Substitutions in a nanobody against Major surface protein 3

The target was Major surface protein 3, in a sequence that may represent just one of its domains. The site lay mainly on two helical stretches, with a small contribution from a loop near the N terminus.

Target sequence: MREESSPGGQSSSPGARGERPDVDHLDAALNHVDTQLSSGHIAAGAAKGILYSLIETLGALVGDPDLPDHARSGYEGLLETARALRARLGK

Starting nanobody (VHH, 118 residues): QVQLQESGGGLVQAGGSLRLSCAGSGRLSDYKAVAWFRQAPGKEREFVSSIRLRSTLEVYRDSVKGRFTIARDNAANAVYLQMNSLKPEDTAVYYCAASKFAFIEYYWGQGTQVTVSS

Predicted structure:
Amino acid sequence: MREESSPGGQSSSPGARGERPDVDHLDAALNHVDTQLSSGHIAAGAAKGILYSLIETLGALVGDPDLPDHARSGYEGLLETARALRARLGK
Amino acid sequence: QVQLQESGGGLVQAGGSLRLSCAGSGRLSDYKAVAWFRQAPGKEREFVSSIRLRSTLEVYRDSVKGRFTIARDNAANAVYLQMNSLKPEDTAVYYCAASKFAFIEYYWGQGTQVTVSS
Repeated sequence: MREESSPGGQSSSPGARGERPDVDHLDAALNHVDTQLSSGHIAAGAAKGILYSLIETLGALVGDPDLPDHARSGYEGLLETARALRARLGK
Repeated sequence: QVQLQESGGGLVQAGGSLRLSCAGSGRLSDYKAVAWFRQAPGKEREFVSSIRLRSTLEVYRDSVKGRFTIARDNAANAVYLQMNSLKPEDTAVYYCAASKFAFIEYYWGQGTQVTVSS
């Protein structure tokens, strides 16, 4: 339970709002990747790593049955955007 | 503040095509993305497609990929959704929306009805 509790046990506990990832943070990360790729300021490998992490997180959110109905379509859009950016980068 | 107007909806037989238009009263180029969403009666609203206006990245939900195409026309200050090979499950009110940041902070249109009969 020591340091292995860090990802899920500590920073996500204090508030009811913390039960789902901050949408503004996910959106900002995706916009950052899109902007840096368009300007050529990020290496494709680094972008792929960020996108894989975003896709995993967004996929879990879209599949969460407890997510409010009105929010799901927005996360769906972000997920498909992350997938499209990854596809543009190729394998 | 932009006002959006959808048009092009209607009744069509399965296998048919429709072209939806999203026209803005303000410049769409001031926004990051234009997206289409749809909602059938009694169902959740769902994402359909988007285009990011600067990078021109086109995004589609899996169930419409290969059948729907989103495109921008700068001269007309509009975004289009070409819908081909329509199916009864595509029946819904279609909404266009414009966002300065992401899909969550949208300015929404009024919606246009699409009905696909079998």

Residues are numbered sequentially along each chain, not by an antibody scheme. One target stretch carried the acidic D24, D27 and D34, and the other ran from H70 to R88, mixing small, hydrophobic and charged residues. All substitutions were in the nanobody, each mutant being built on the running best and compared with it. Every structure and outcome here came from computational prediction, and real binding may differ.

The first mutant was R52S+F103L. In CDR2, R52 had hydrogen-bonded to target N31 and formed a salt bridge with D34, while F103 in CDR3 lay against target L78 and T81. The mutant ranked worse and was dropped. It could not be placed reliably on the target, perhaps because a charge pair and an aromatic surface were removed together.

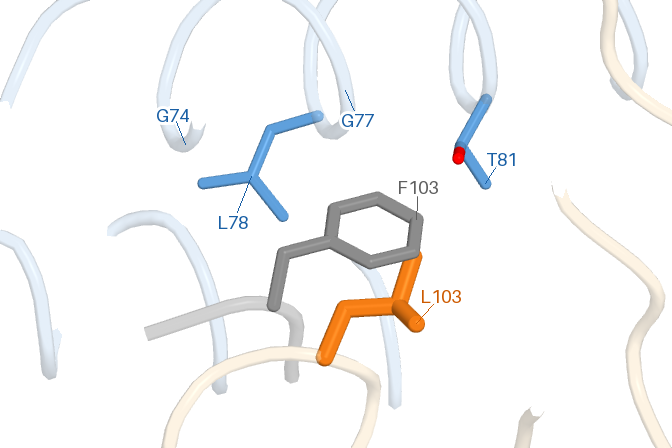
F103L on the earlier design's pose near target G74, G77, L78 and T81, with the old side chain gray, the new one orange and target residues blue. Only one of the repeated predictions is pictured each time, with dashes for its possible hydrogen bonds; the text goes by what most predictions agree on, which may be fewer bonds.

A102G+Y106K changed CDR3, where A102 rested on target D27 and Y106 had no consistent partner. Predicted affinity rose sharply, and this became the running best. G102 only grazed D27 and N31, while K106 formed a salt bridge with target D24. The lysine suited this acidic patch, and glycine may have let the loop settle closer, though their contributions were not separated.

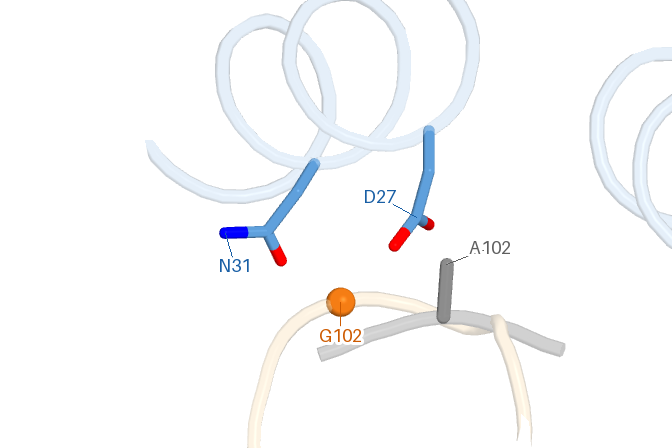
A102G near target D27 and N31, with the old binder laid onto the new pose.

L57R+G102R replaced the CDR2 leucine that covered target A84, L85 and R88, along with the glycine skimming D27 and N31. It ranked far lower, with no dependable binding arrangement. Arginine at 57 would bring charge to a hydrophobic patch beside target R88, and arginine at 102 may have lacked room.

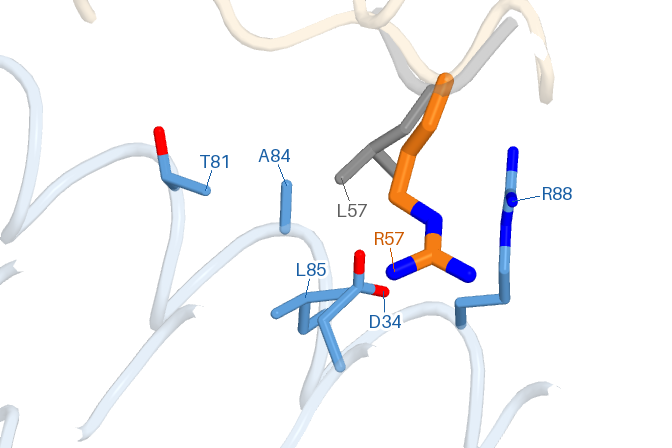
L57R on the earlier design's pose near target D34, T81, A84, L85 and R88.

Next came K32N+E58W+V59H. K32 in CDR1 had brushed target N31, E58 had brushed A84, and V59 sat against E80 and T81. The combination was predicted to be strongly deleterious, and the model found no convincing placement. Two larger side chains beside the helix could have crowded it, but the loss of the lysine could also have mattered.

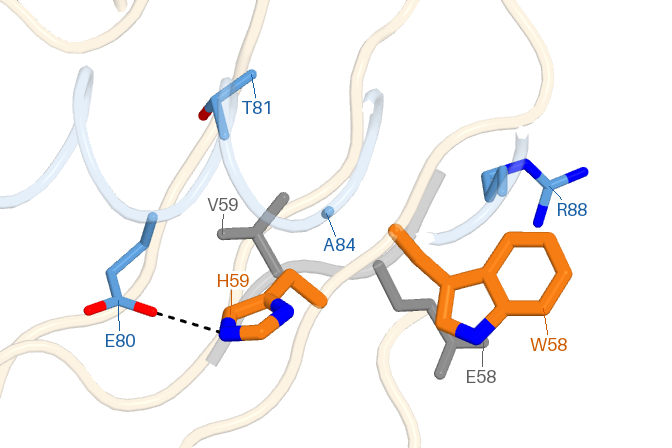
V59H and E58W near target E80, T81, A84 and R88.

In T56E+L57Y, the threonine had been in slight contact with target R88, and the leucine had covered A84, L85 and R88. Predicted affinity fell steeply, and the docking was uncertain. Glutamate might in principle have paired with R88, but any such benefit was outweighed, possibly by a tyrosine too bulky for the leucine's place.

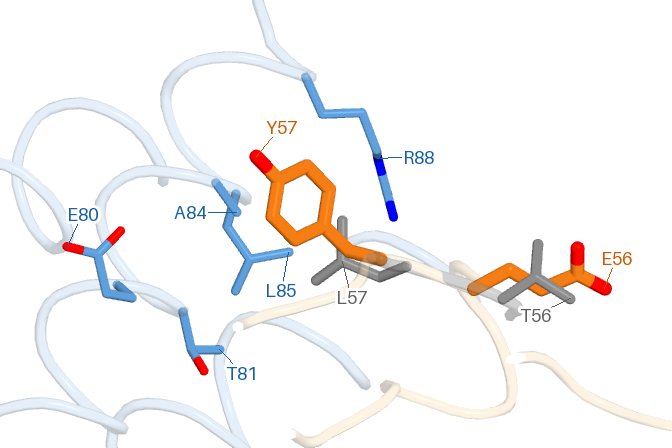
L57Y and T56E near target E80, T81, A84, L85 and R88.

L57I+K106R made conservative changes to the leucine on target A84, L85 and R88 and the lysine paired with D24. This mutant ranked worse. R106 kept the salt bridge, whereas I57 held on to R88 alone. Isoleucine branches closer to the backbone than leucine, which probably cost it the hydrophobic contacts.

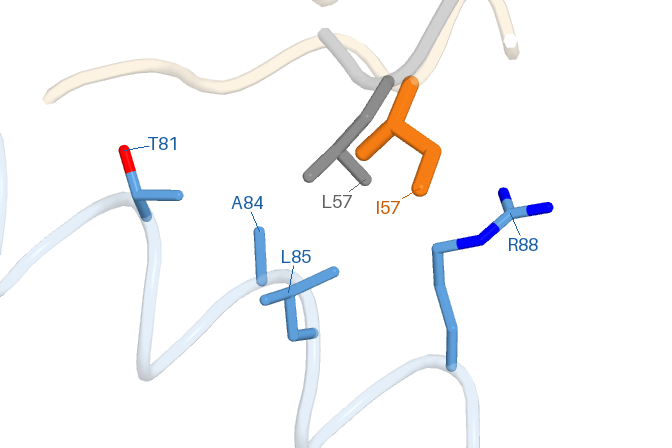
L57I near target T81, A84, L85 and R88.

V59L+F101P altered the valine against target E80 and T81 and a CDR3 phenylalanine that just reached N31. It ranked much lower and gave no trustworthy complex. Leucine may have been too long for the space, or proline may have bent CDR3 unfavorably.

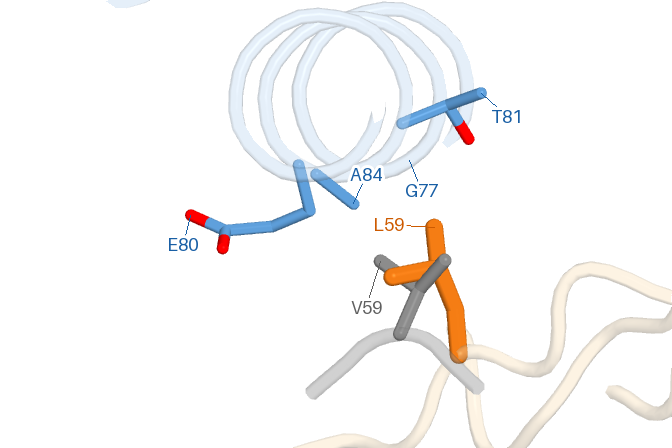
V59L near target G77, E80, T81 and A84.

S50L+K106D replaced a CDR2 serine in marginal contact with target T81 and the lysine bridging to D24. Predicted affinity fell. L50 still only grazed T81, and D106 had no lasting partner. The likely cost was the charge reversal, which removed the salt bridge and put an acid near an acidic surface.

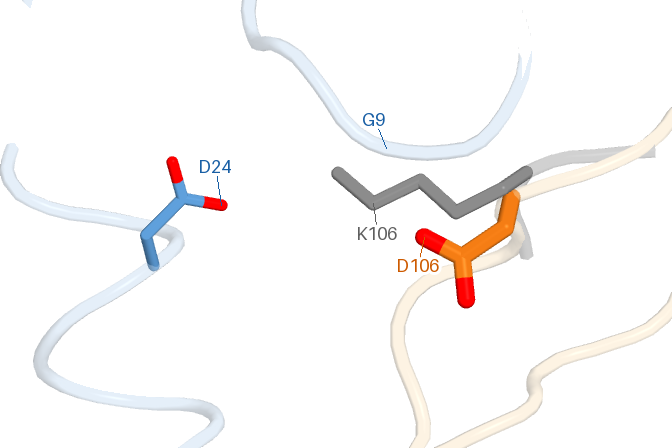
K106D near target G9 and D24.

T56D+F101Y changed two peripheral residues, which had lightly touched target R88 and N31, respectively. The pair was predicted to be roughly neutral and was not kept. D56 made no regular contact, despite the nearby arginine, and Y101 formed a backbone hydrogen bond with N31. Either both changes mattered little or their effects cancelled.

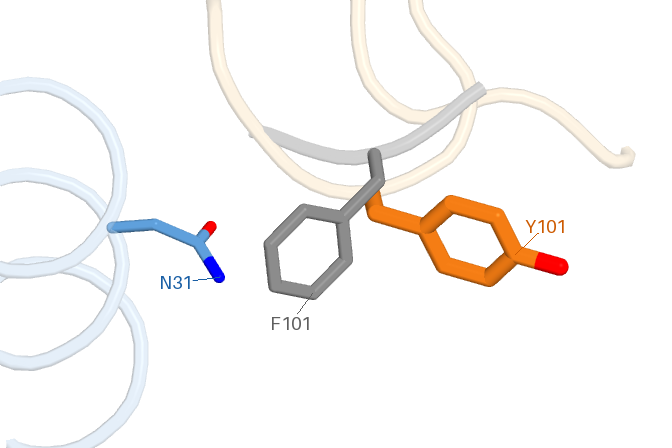
F101Y near target N31.

The next mutant was V59I+I104R+Y107H. V59 lay on target E80 and T81, and Y107 had no stable contact. I104 nestled against target V23, D27, G74 and L78, with a backbone hydrogen bond to D27. The ranking was far worse. I59 kept its contacts and H107 found none, but R104 lost all of the isoleucine's. Nanobody F103 also lost its backbone bond to D27, which now paired with K32. A charged residue in a largely nonpolar niche had probably unseated CDR3.

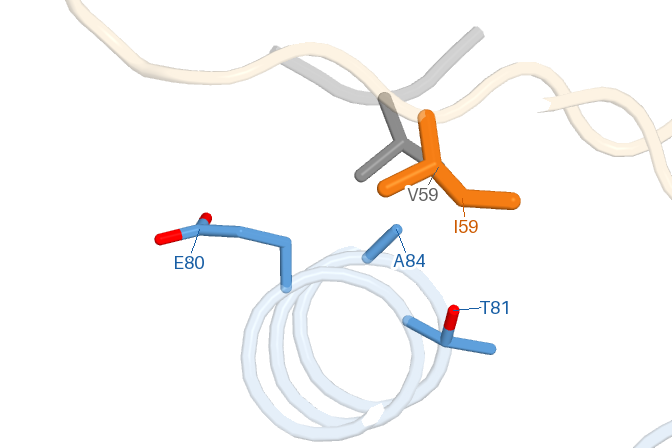
V59I near target E80, T81 and A84.

L57I+F103T revisited the leucine on target A84, L85 and R88, together with the phenylalanine that by now spanned L30, N31, D34, L78 and T81 and bonded through its backbone to D27. A large fall in predicted affinity followed. I57 retained L85 and R88, T103 made no persistent contact, and the nanobody shifted, taking framework F47 off target E80. Threonine was presumably too small to bridge the helices as the ring had.

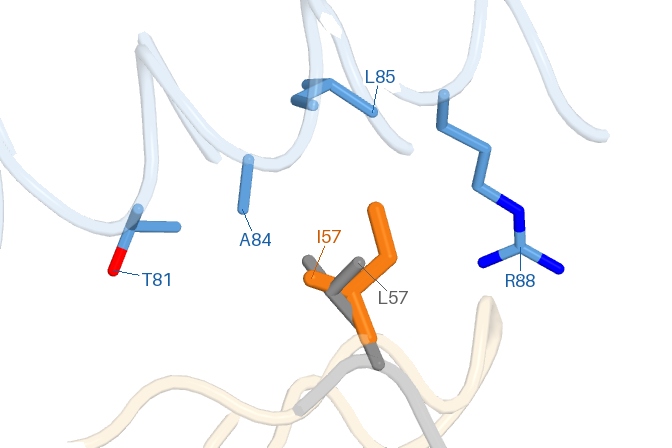
L57I beside target T81, A84, L85 and R88.

R52N+V59W exchanged the arginine paired with target D34 and the valine against E80 and T81. It ranked far lower, and its position on the target was unresolved. Asparagine could not supply the charge, and tryptophan was probably too large so close to the helix.

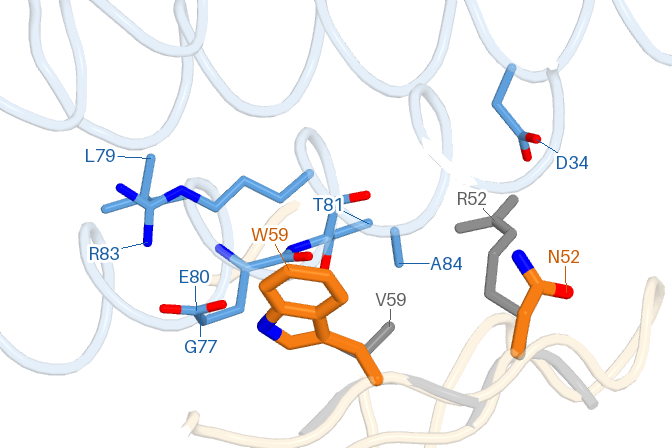
V59W and R52N on the earlier design's pose near target D34, G77, E80, T81 and A84.

With E58R+V59T, the residues replaced were a glutamate at the edge of target A84 and the valine on E80 and T81. These substitutions were predicted to be highly deleterious. R58 and T59 nevertheless touched the same residues as before, so the contacts did not explain the result. Threonine's polarity or the reversed charge at 58 could have been responsible.

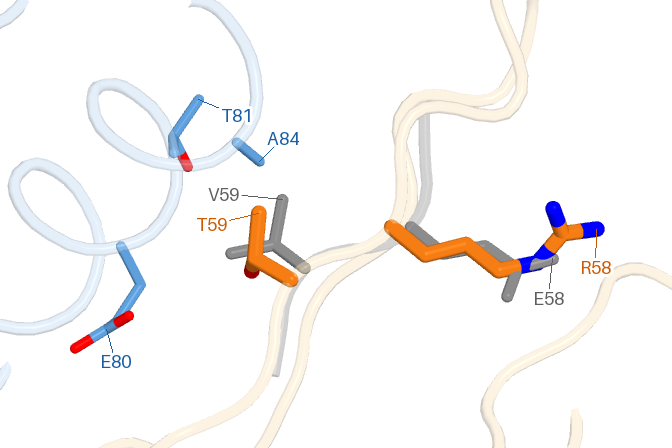
V59T and E58R near target E80, T81 and A84.

S50G+S55Y changed two CDR2 serines, which had lightly touched target T81 and R88, respectively. The mutant ranked better and became the running best. G50 made no regular contact, while Y55 reached target S38. Nanobody T56 gained a backbone hydrogen bond with R88, although R52 also came near that like charge. CDR2 may have settled more favorably, through either substitution or both.

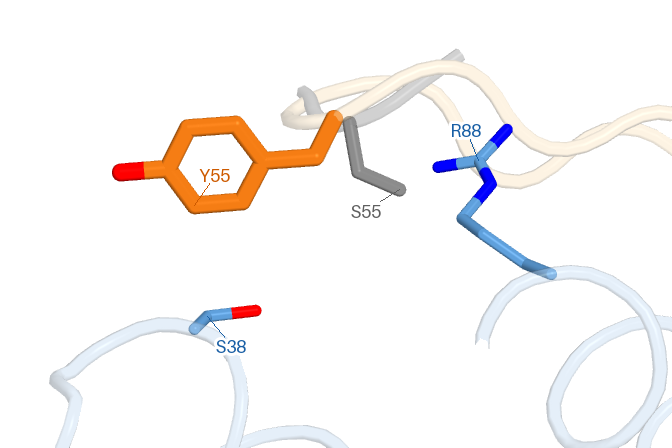
S55Y near target S38 and R88.

In F101G+I104L, the phenylalanine had been grazing target D27, and the isoleucine filled the niche of V23, D27, G74 and L78 while bonding to D27. Predicted affinity dropped markedly. G101 formed a backbone hydrogen bond with N31, but L104 kept only V23. The nanobody moved, with R52 gaining bonds to target D27 and N31 and K32 losing its bonds to N31 and D34. Glycine may have left CDR3 too flexible.

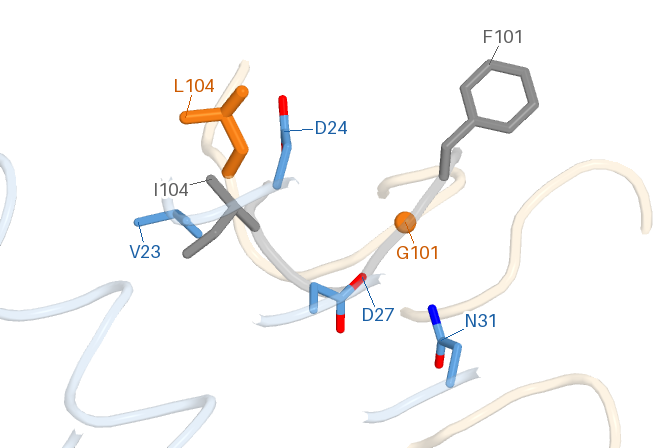
I104L and F101G near target V23, D24, D27 and N31, with the old binder laid onto the new pose.

L53M+I104L+E105P combined that same change in the niche with substitutions at L53, which had no consistent partner, and E105, which brushed target E4. It ranked higher and was carried forward. L104 lay against V23, D27 and G74 and kept the backbone bond to D27, while M53 and P105 made no lasting contacts. The salt bridge from K106 to D24, which had lapsed, returned, though Y55 left S38 and F103 left N31. Proline may have stiffened the loop while removing an acid near an acidic surface. Leucine at 104 was evidently acceptable here, which pointed to F101G or the loop context as the previous mutant's problem.

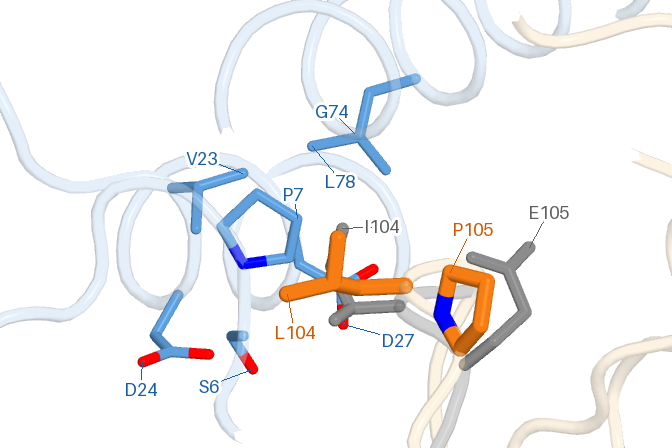
I104L and E105P near target V23, D24, D27, G74 and L78.

L104K+Y107K put lysines in place of the leucine on target V23, D27 and G74 and the tyrosine that now rested on E3. The mutant ranked far worse. K104 kept only V23, without the backbone bond, and K107 found no partner. The nanobody shifted, and K32 again lost target N31 and D34. As with arginine, positive charge seemed ill suited to position 104, despite the acids nearby.

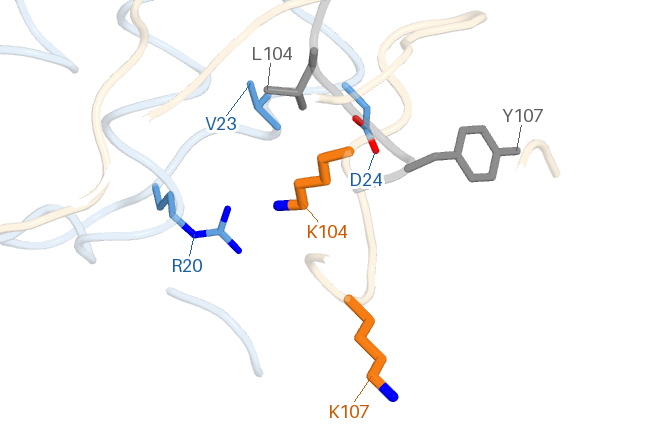
L104K and Y107K near target R20, V23 and D24, with the old binder laid onto the new pose.

R52Y+Y107R replaced the arginine that paired with target D34 and lay close to R88, and the tyrosine on E3. The change was predicted to be deleterious. Y52 lay against T81 and hydrogen-bonded to it, R107 had no stable contact, and nanobody V59 lost target A84. The new contacts, and relief from the like charge, apparently did not repay what was lost at D34 and E3.

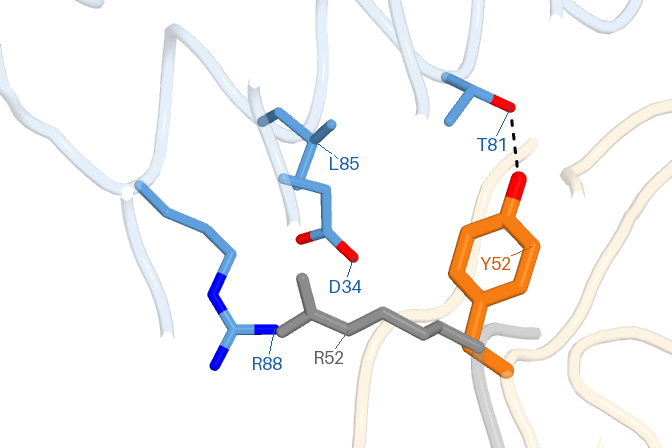
R52Y near target D34, T81, L85 and R88.

The best design overall was therefore the one carrying S50G+L53M+S55Y+A102G+I104L+E105P+Y106K. It ranked far better than the start, and its interface was predicted with confidence.

Final nanobody: QVQLQESGGGLVQAGGSLRLSCAGSGRLSDYKAVAWFRQAPGKEREFVSGIRMRYTLEVYRDSVKGRFTIARDNAANAVYLQMNSLKPEDTAVYYCAASKFGFLPKYWGQGTQVTVSS

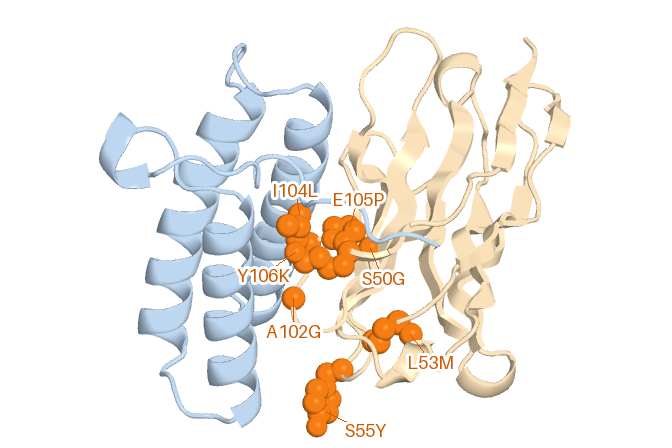
The whole final complex, with the target pale blue, the binder pale orange and side chains that differ from the start as orange spheres.

Since every mutant combined substitutions, the preferences at single positions remain inferences. The predictions favored a hydrophobic CDR3 anchor between the target's helices, with an aromatic F103 against L30, D34 and T81, leucine or isoleucine at 104 against V23 and G74, and backbone hydrogen bonds from both to D27. Glycine at 102 and proline at 105 accompanied gains. Around this anchor they favored positive side chains facing the target's acids: K106 for D24, and K32 and R52 for D34.

Along the other helix, the favored residues were L57 on target A84, L85 and R88 and the compact V59 on E80, T81 and A84. The unchanged framework completed the interface, with F37 and R45 on target S73, F47 on E76, G77 and E80, and salt bridges from E44 to R72 and from R61 to E76. The predictions argued against replacing L57 or V59, even conservatively, and against shrinking F103, removing the charge at 52, placing an acid at 106, or putting a basic residue at 102 or 104.